Side-chain requirements of a nanobody designed against the toxin RelE

The site on the bacterial addiction module toxin RelE poses a mixed chemical problem: its helices and adjoining strand expose hydrophobic side chains among lysines and acidic residues. A binder must cover the nonpolar surface without burying charges unpartnered. All structures and binding effects described here are computed, and none is measured.

Target sequence: MSYKVITLSYFDKQAKRLVKKYPSLKQELISLIESLQNNPTQGVGIGNNCFKIRIAIASKGKGKRGGARIISHVHIDKEKVYLLSMYDKAEQENISDLQIKALLNLIH

Starting nanobody sequence: EVKLVESGGGLVQPGGSLRLSCAASGSISSFIVMGWYRQTPGKQRDLVADIIGSSLAFYGDSVKGRFTISRDNTKNTVYLQMNSLKPEDTAVYYCYGLDSDSTGYWGQGTQVTVSS

A model of the two together, with the target as the first chain:
């Protein structure tokens, strides 16, 4: 079974900023996208078929727990995974339910 | 067998524009990365621009603001719009694709020459 991974424009803007700051994140994103195609429900479930995925920032030396977070949404019926948001845990502790719902409203 | 075929290279004056195209031929499901690298003699290939997934684009510092990468996911085709070209942009430009099995593909290259 193979899911298509789709990134929202909100995610893209966040990812561009973080990869500029932490270049190692580009390869981590490529690797994550590869693995999500066959394992779409990675990370910790946070409701609404959304998951919080941890990604290491190698240049920070803190591993996955001190690195970045990616919020995904899995649409099983359409075999799609949407990447909704990406943030550095040092800059943002969590994402609110309100923000997640706003991002979900952008999915057609 | 999958092949990447570039087109659109050529000779142009400084300040000019070119549009490169790269199409995948053969049967392939999709690329998770498509993009462009360039190489001058005696140097390593340098990233010009790539797209990860459907829309996430990155650019090399020397081309940011001047070049625009775009992708037609329905055709497995990637484009590079090159504006405000400089002599330093003279190189062989290679299309690159990474498929869902982490197999990388390179095109044969197309020459871009920017000369006054």
């Amino acid at each position: 079974m193979s899911y298509k991974v789709i990134t929202l424009s909100y995610f893209d803007k966040q990812a561009k900023r973080l990869v500029k700051k932490y270049p190692s994140l580009k390869q981590e994103l490529i690797s994550l996208i590869e693995s999500l195609q066959n394992n779409p429900t990675q990370g910790v479930g946070i409701g609404n078929n959304c998951f919080k995925i941890r990604i290491a920032i190698a240049s920070k030396g803190k591993g996955k727990r001190g690195g970045a977070r990616i919020i995904s949404h899995v649409h099983i019926d359409k075999e799609k995974v949407y990447l909704l948001s990406m943030y550095d845990k040092a800059e943002q502790e969590n994402i609110s339910d309100l923000q997640i719902k706003a991002l979900l409203n952008l999915i057609h | 067998e999958v092949k990447l075929v570039e087109s659109g290279g050529g000779l142009v004056q400084p300040g000019g524009s070119l549009r490169l195209s790269c199409a995948a031929s053969g049967s392939i499901s999709s690329f998770i990365v498509m993009g462009w690298y360039r190489q001058t003699p005696g140097k390593q290939r340098d990233l010009v621009a790539d797209i990860i997934g459907s829309s996430l684009a990155f650019y090399g510092d020397s081309v940011k603001g001047r070049f625009t990468i775009s992708r037609d996911n329905t055709k497995n085709t990637v484009y590079l719009q090159m504006n405000s070209l400089k002599p330093e942009d003279t190189a062989v430009y290679y299309c690159y694709g990474l498929d869902s099995d982490s197999t990388g593909y390179w095109g044969q290259g197309t020459q871009v020459t920017v000369s006054s």

Numbering is sequential along each chain and follows no antibody scheme. In the starting model, the binder's CDR1 lies against target Ile30, Ile33 and Glu34, its CDR2 stretches across target Thr7, Asp12, Val19 and Lys26, and its CDR3 reaches target Glu34.

Trial 1 makes the swap L56G in CDR2, where the leucine rests against target Asp12, Ala15 and Lys16. Predicted affinity falls sharply. The variant has no reliable binding pose, plausibly because glycine leaves that helical surface uncovered.

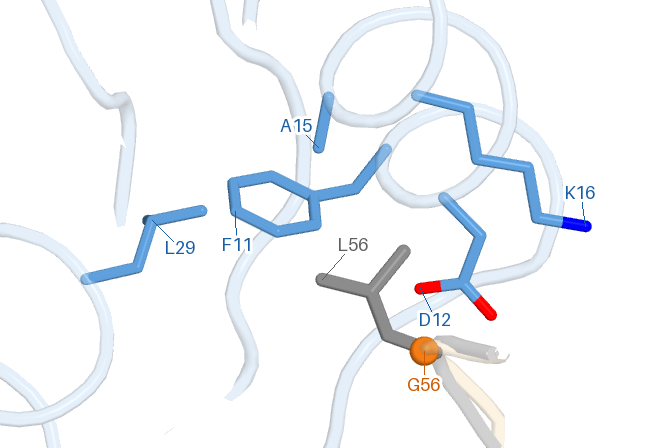
L56G overlaid on the earlier pose, with the old side chain gray, the new residue orange and target residues, including Asp12, Ala15 and Lys16, blue. The close-ups each come from a single predicted structure, whose polar contacts are dashed; some don't hold up in repeat predictions, and the text doesn't count them.

Trial 2, F58Y+S102G, changes a CDR2 ring lying on target Val19 and Lys26 and a CDR3 serine hydrogen-bonded to target Glu34. The pair ranks far below the starting design and cannot be placed with confidence. The added hydroxyl, the removed one or both could be responsible.

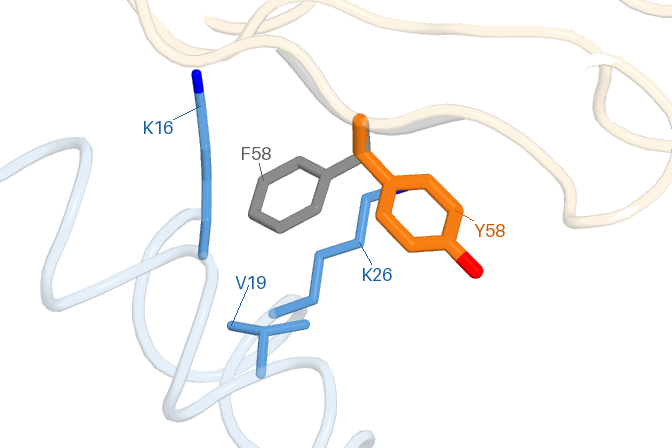
F58Y overlaid on the earlier pose, beside target Lys16, Val19 and Lys26.

In trial 3, S54E+S100G replaces a CDR2 serine grazing target Ile6 and Thr7 and a CDR3 serine grazing target Gln37. This is predicted to improve binding and becomes the best design so far. Binder Glu54 forms a salt bridge with target Lys4, a plausible benefit, although neither swap is tested alone.

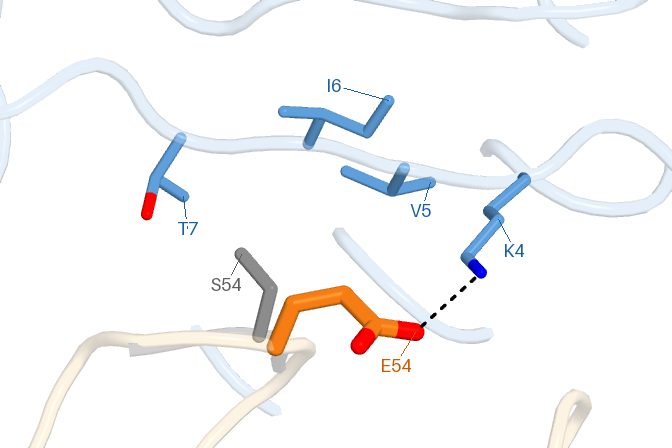
S54E beside target Lys4, Val5, Ile6 and Thr7.

Trial 4 applies D50L+L56V+D101N. Binder Asp50 in CDR2 pairs with target Lys26, binder Leu56 covers the patch around target Ala15, and binder Asp101 in CDR3 brushes target Glu34. The result is a far poorer predicted binder, with no dependable pose. Losing the salt bridge and shortening the leucine may both contribute.

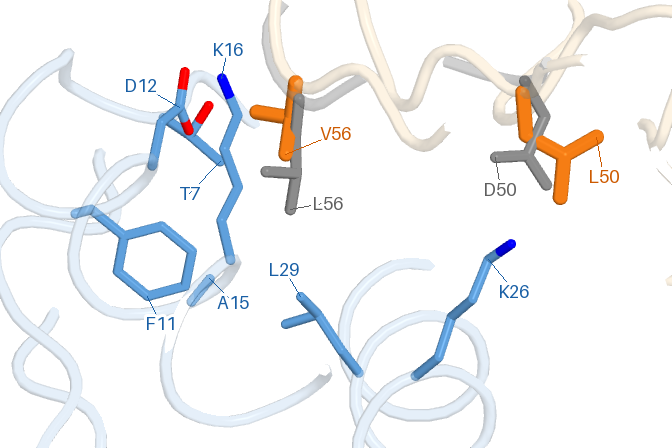
L56V and D50L overlaid on the earlier pose, near target Asp12, Ala15, Lys16 and Lys26.

Trial 5, L56F, puts an aromatic ring in place of the leucine on target Asp12, Ala15 and Lys16. It ranks far lower. The ring keeps those contacts and reaches target Thr7, and binder Glu54 gains a backbone hydrogen bond with target Val5. However, binder Ser55 loses its bond to target Asp12 and binder Phe58 leaves target Lys16, suggesting that the bulk displaces its neighbors.

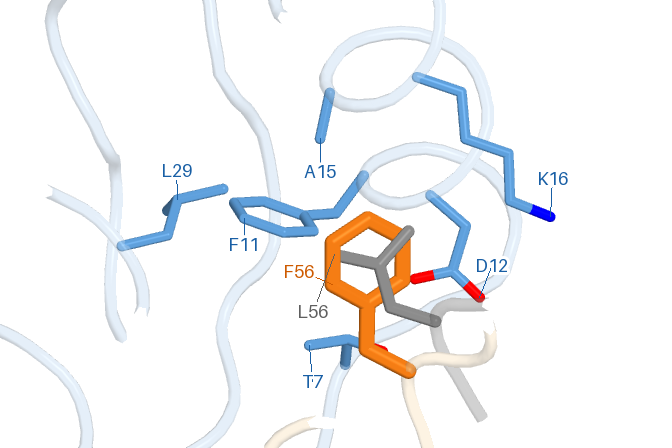
L56F among target Thr7, Asp12, Ala15 and Lys16.

Trial 6 introduces S30H+G100T. Binder Ser30 in CDR1 has a backbone hydrogen bond to target Gln37, while binder Gly100 skims target Glu34 and Gln37. Predicted affinity falls. The histidine finds no lasting partner, the threonine rests on target Gln37, and binder Phe58 loses contact with target Lys16. The cost cannot be assigned to either swap.

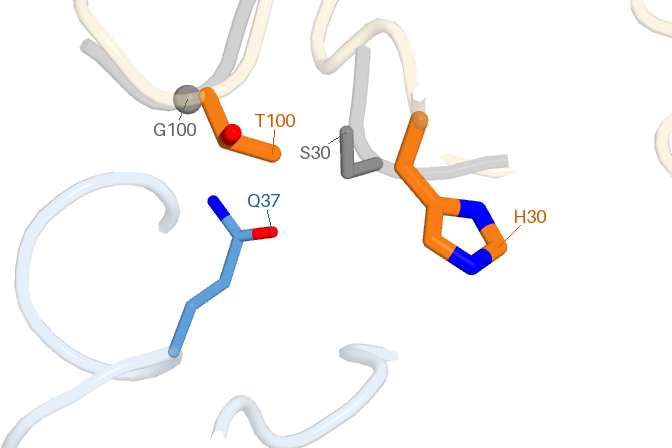
G100T and S30H with target Gln37.

Trial 7 changes only that CDR1 serine, with S30D. The ranking is essentially unchanged, and the swap is not kept. The aspartate makes no steady contact, so the bond to target Gln37 seems dispensable.

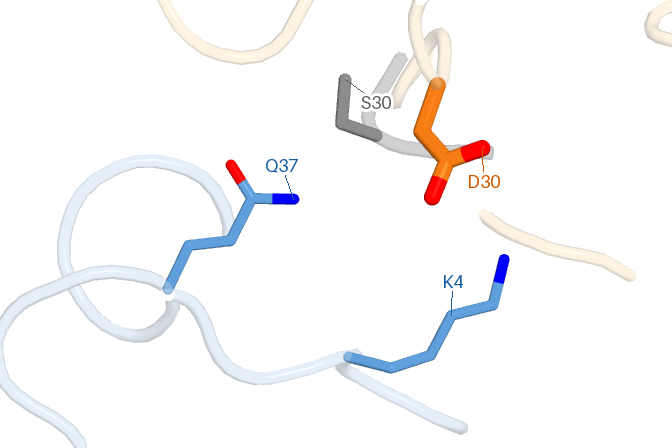
S30D with target Lys4 and Gln37.

Trial 8, I32L+S55D+L98I, alters a CDR1 isoleucine seated on target Ile30, Ile33 and Glu34, a CDR2 serine bonded to target Thr7 and Asp12, and a CDR3 leucine just reaching target Ile30. It is predicted to impair binding severely, and its pose is uncertain. Repulsion between the new aspartate and target Asp12 is one possible cause, and altered hydrophobic fit is another.

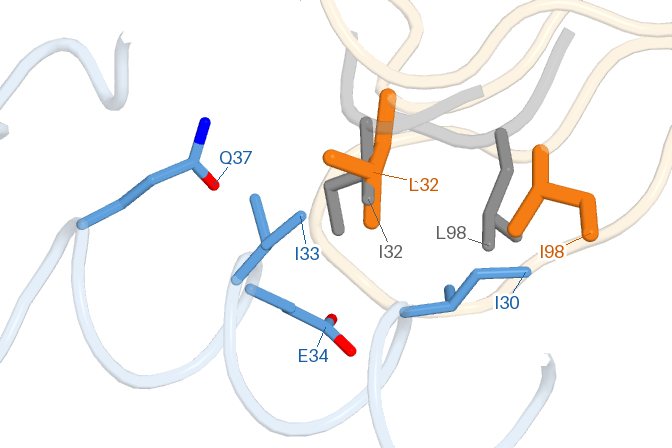
I32L and L98I near target Ile30, Ile33, Glu34 and Gln37.

Trial 9 combines S30T+L56F+G100L, revisiting the binder positions beside target Gln37 and the leucine over target Ala15. It ranks far lower, with no trustworthy pose. L56F was predicted to be very damaging alone and may suffice to explain this.

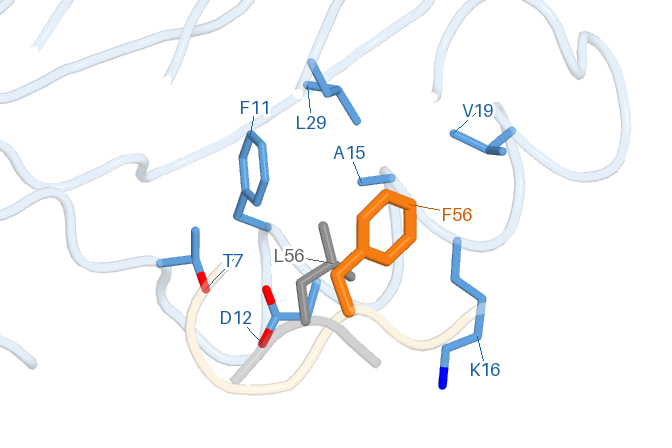
L56F with target Asp12, Ala15, Lys16 and Val19.

In trial 10, L56S offers a small polar side chain where leucine meets target Asp12, Ala15 and Lys16. Predicted affinity falls steeply, and the model settles on no convincing pose. Despite its charges, this patch apparently prefers nonpolar cover, which suits alanine and the hydrocarbon stem of lysine.

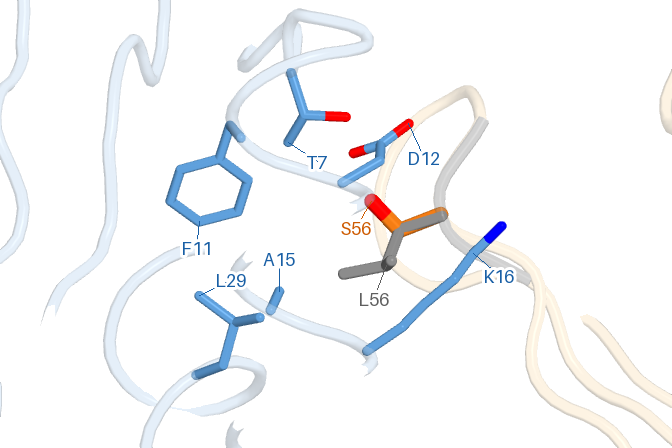
L56S overlaid on the earlier pose, near target Asp12, Ala15 and Lys16.

Trial 11, I32G+S55E+D101G, replaces the isoleucine on target Ile30, Ile33 and Glu34, the serine bonded to target Thr7 and Asp12, and the aspartate near target Glu34. The combination is predicted to be highly damaging and leaves the binder's placement unresolved. Lost hydrophobic contact, an acid near target Asp12 and more flexible loops could each play a part.

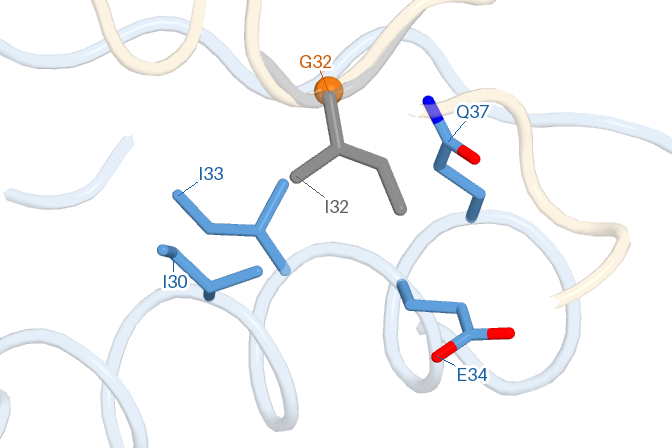
I32G overlaid on the earlier pose, beside target Ile30, Ile33 and Glu34.

Trial 12 makes G53L at a CDR2 glycine with no steady target contact. Predicted affinity rises, and the swap joins S54E+S100G in the best design so far. The leucine lies against target Val5 and Ile33, spanning strand and helix. This burial seems to outweigh losing the salt bridge from binder Glu54 to target Lys4 and the hydrogen bond from binder Ser55 to target Thr7.

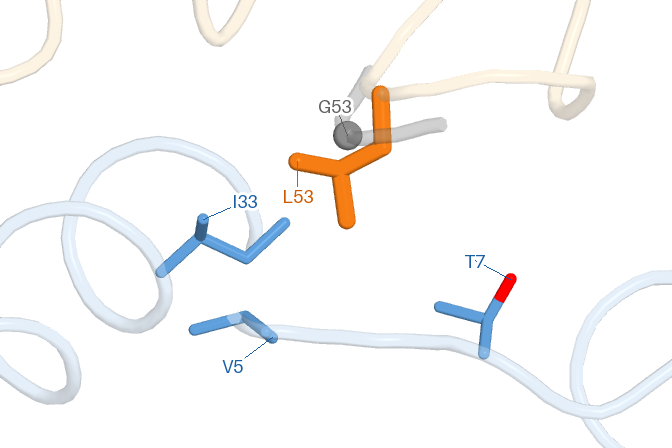
G53L with target Val5, Thr7 and Ile33.

Trial 13, V33I, lengthens the CDR1 valine that touches target Ile30. The variant is a poorer predicted binder. Isoleucine meets the same partner, so the contacts do not explain the loss, though space may be tight.

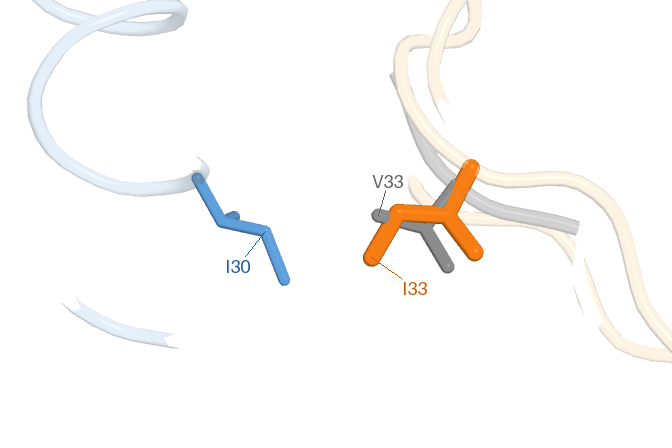
V33I beside target Ile30.

In trial 14, S102D replaces the serine hydrogen-bonded to target Glu34. The design ranks lower. The aspartate lies against that glutamate and makes a backbone hydrogen bond to it, but the neighboring carboxylates probably repel.

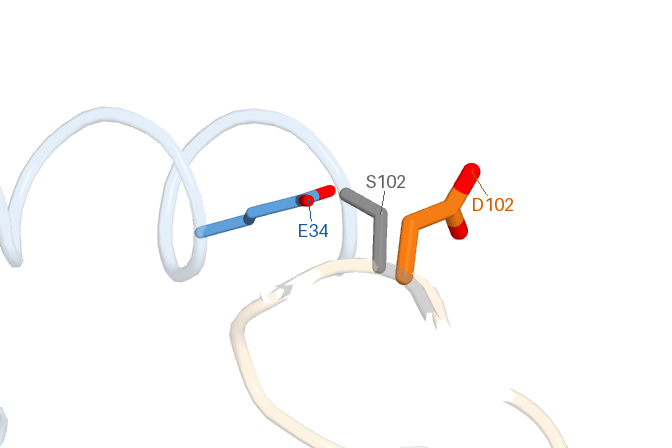
S102D beside target Glu34.

Trial 15 tests A57I at a CDR2 alanine in glancing contact with target Lys16. It is predicted to be tolerated, without clear gain, and is not adopted here. The isoleucine remains peripheral, although binder Ser55 regains its bond to target Thr7.

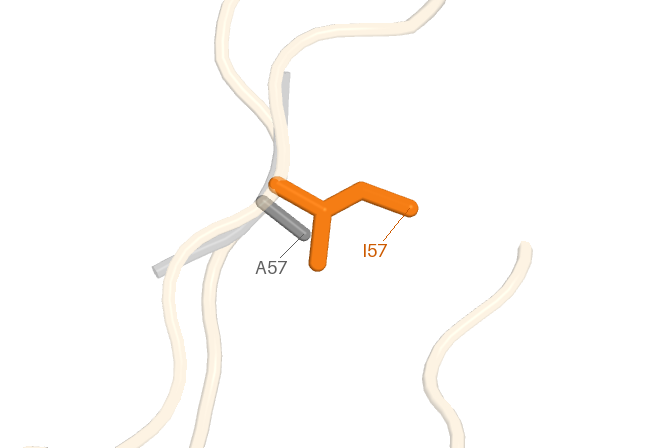
A57I, with no target residue close enough to be drawn.

Trial 16 pairs V33F+L98H, changing the valine on target Ile30 and the leucine at the fringe of target Ile30 and Glu34. Predicted affinity falls greatly. Yet the ring still meets target Ile30, the histidine hydrogen-bonds to target Glu34, and binder Glu54 recovers its salt bridge with target Lys4. Crowding at binder position 33 would fit the V33I result, but the histidine may share the blame.

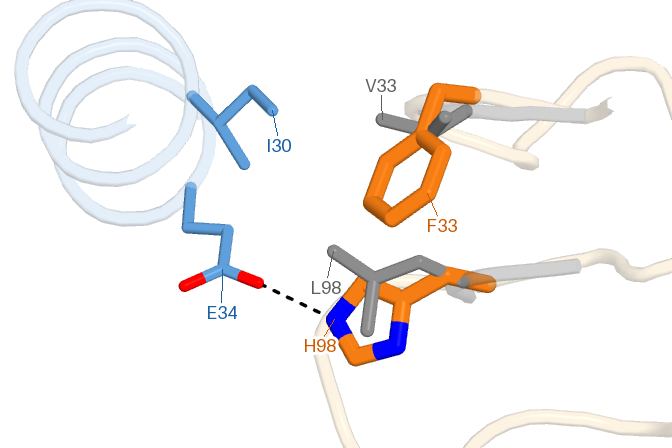
V33F and L98H with target Ile30 and Glu34.

Trial 17 applies S30G+M34L+A57I. Binder Ser30 now only grazes target Gln37, binder Met34 in CDR1 has no steady target contact, and binder Ala57 brushes target Lys16. The set is predicted to be advantageous and is kept. None of the new residues engages the target closely, but binder Ser55 bonds to target Thr7 again and binder Gly100 gains a backbone hydrogen bond to target Gln37. Because A57I alone was neutral, the CDR1 swaps probably contribute, perhaps by adjusting loop shape.

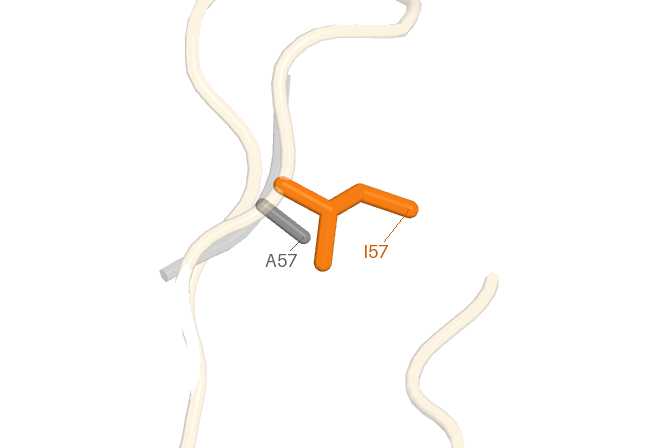
A57I, shown with no target residue within drawing range.

The best design overall carries S30G+M34L+G53L+S54E+A57I+S100G. It ranks far higher than the start, and its interface is predicted with confidence.

Final sequence: EVKLVESGGGLVQPGGSLRLSCAASGSISGFIVLGWYRQTPGKQRDLVADIILESLIFYGDSVKGRFTISRDNTKNTVYLQMNSLKPEDTAVYYCYGLDGDSTGYWGQGTQVTVSS

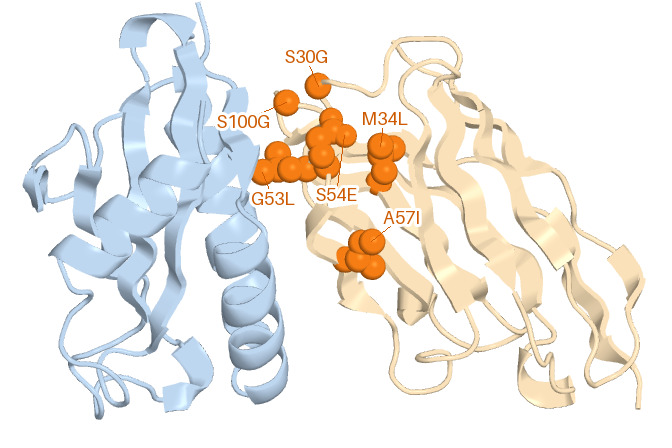
The whole final complex, with the target pale blue, the binder pale orange and side chains that differ from the start as orange spheres.

The predictions favor closely fitted hydrophobic side chains, chiefly from CDR2. Binder position 56 prefers leucine over target Asp12, Ala15 and Lys16, where glycine, serine and phenylalanine all rank far lower. Leucine at binder position 53 adds cover on target Val5 and Ile33, and valine at binder position 33 suits target Ile30 better than isoleucine does. Binder Ile32, Ile52 and Phe58 complete the modelled nonpolar face, although no trial isolates their contributions.

Around this face, the favored design keeps binder Asp50 paired with target Lys26, and small neutral hydrogen-bonding residues opposite the acids: binder Ser55 at target Thr7 and Asp12, and binder Ser102 at target Glu34. The predictions argue against extra bulk at binder positions 33 and 56, and against an acid at binder position 102 or, less certainly, 55. Added contacts alone do not ensure higher predicted affinity, which appears to depend more on matching size and charge.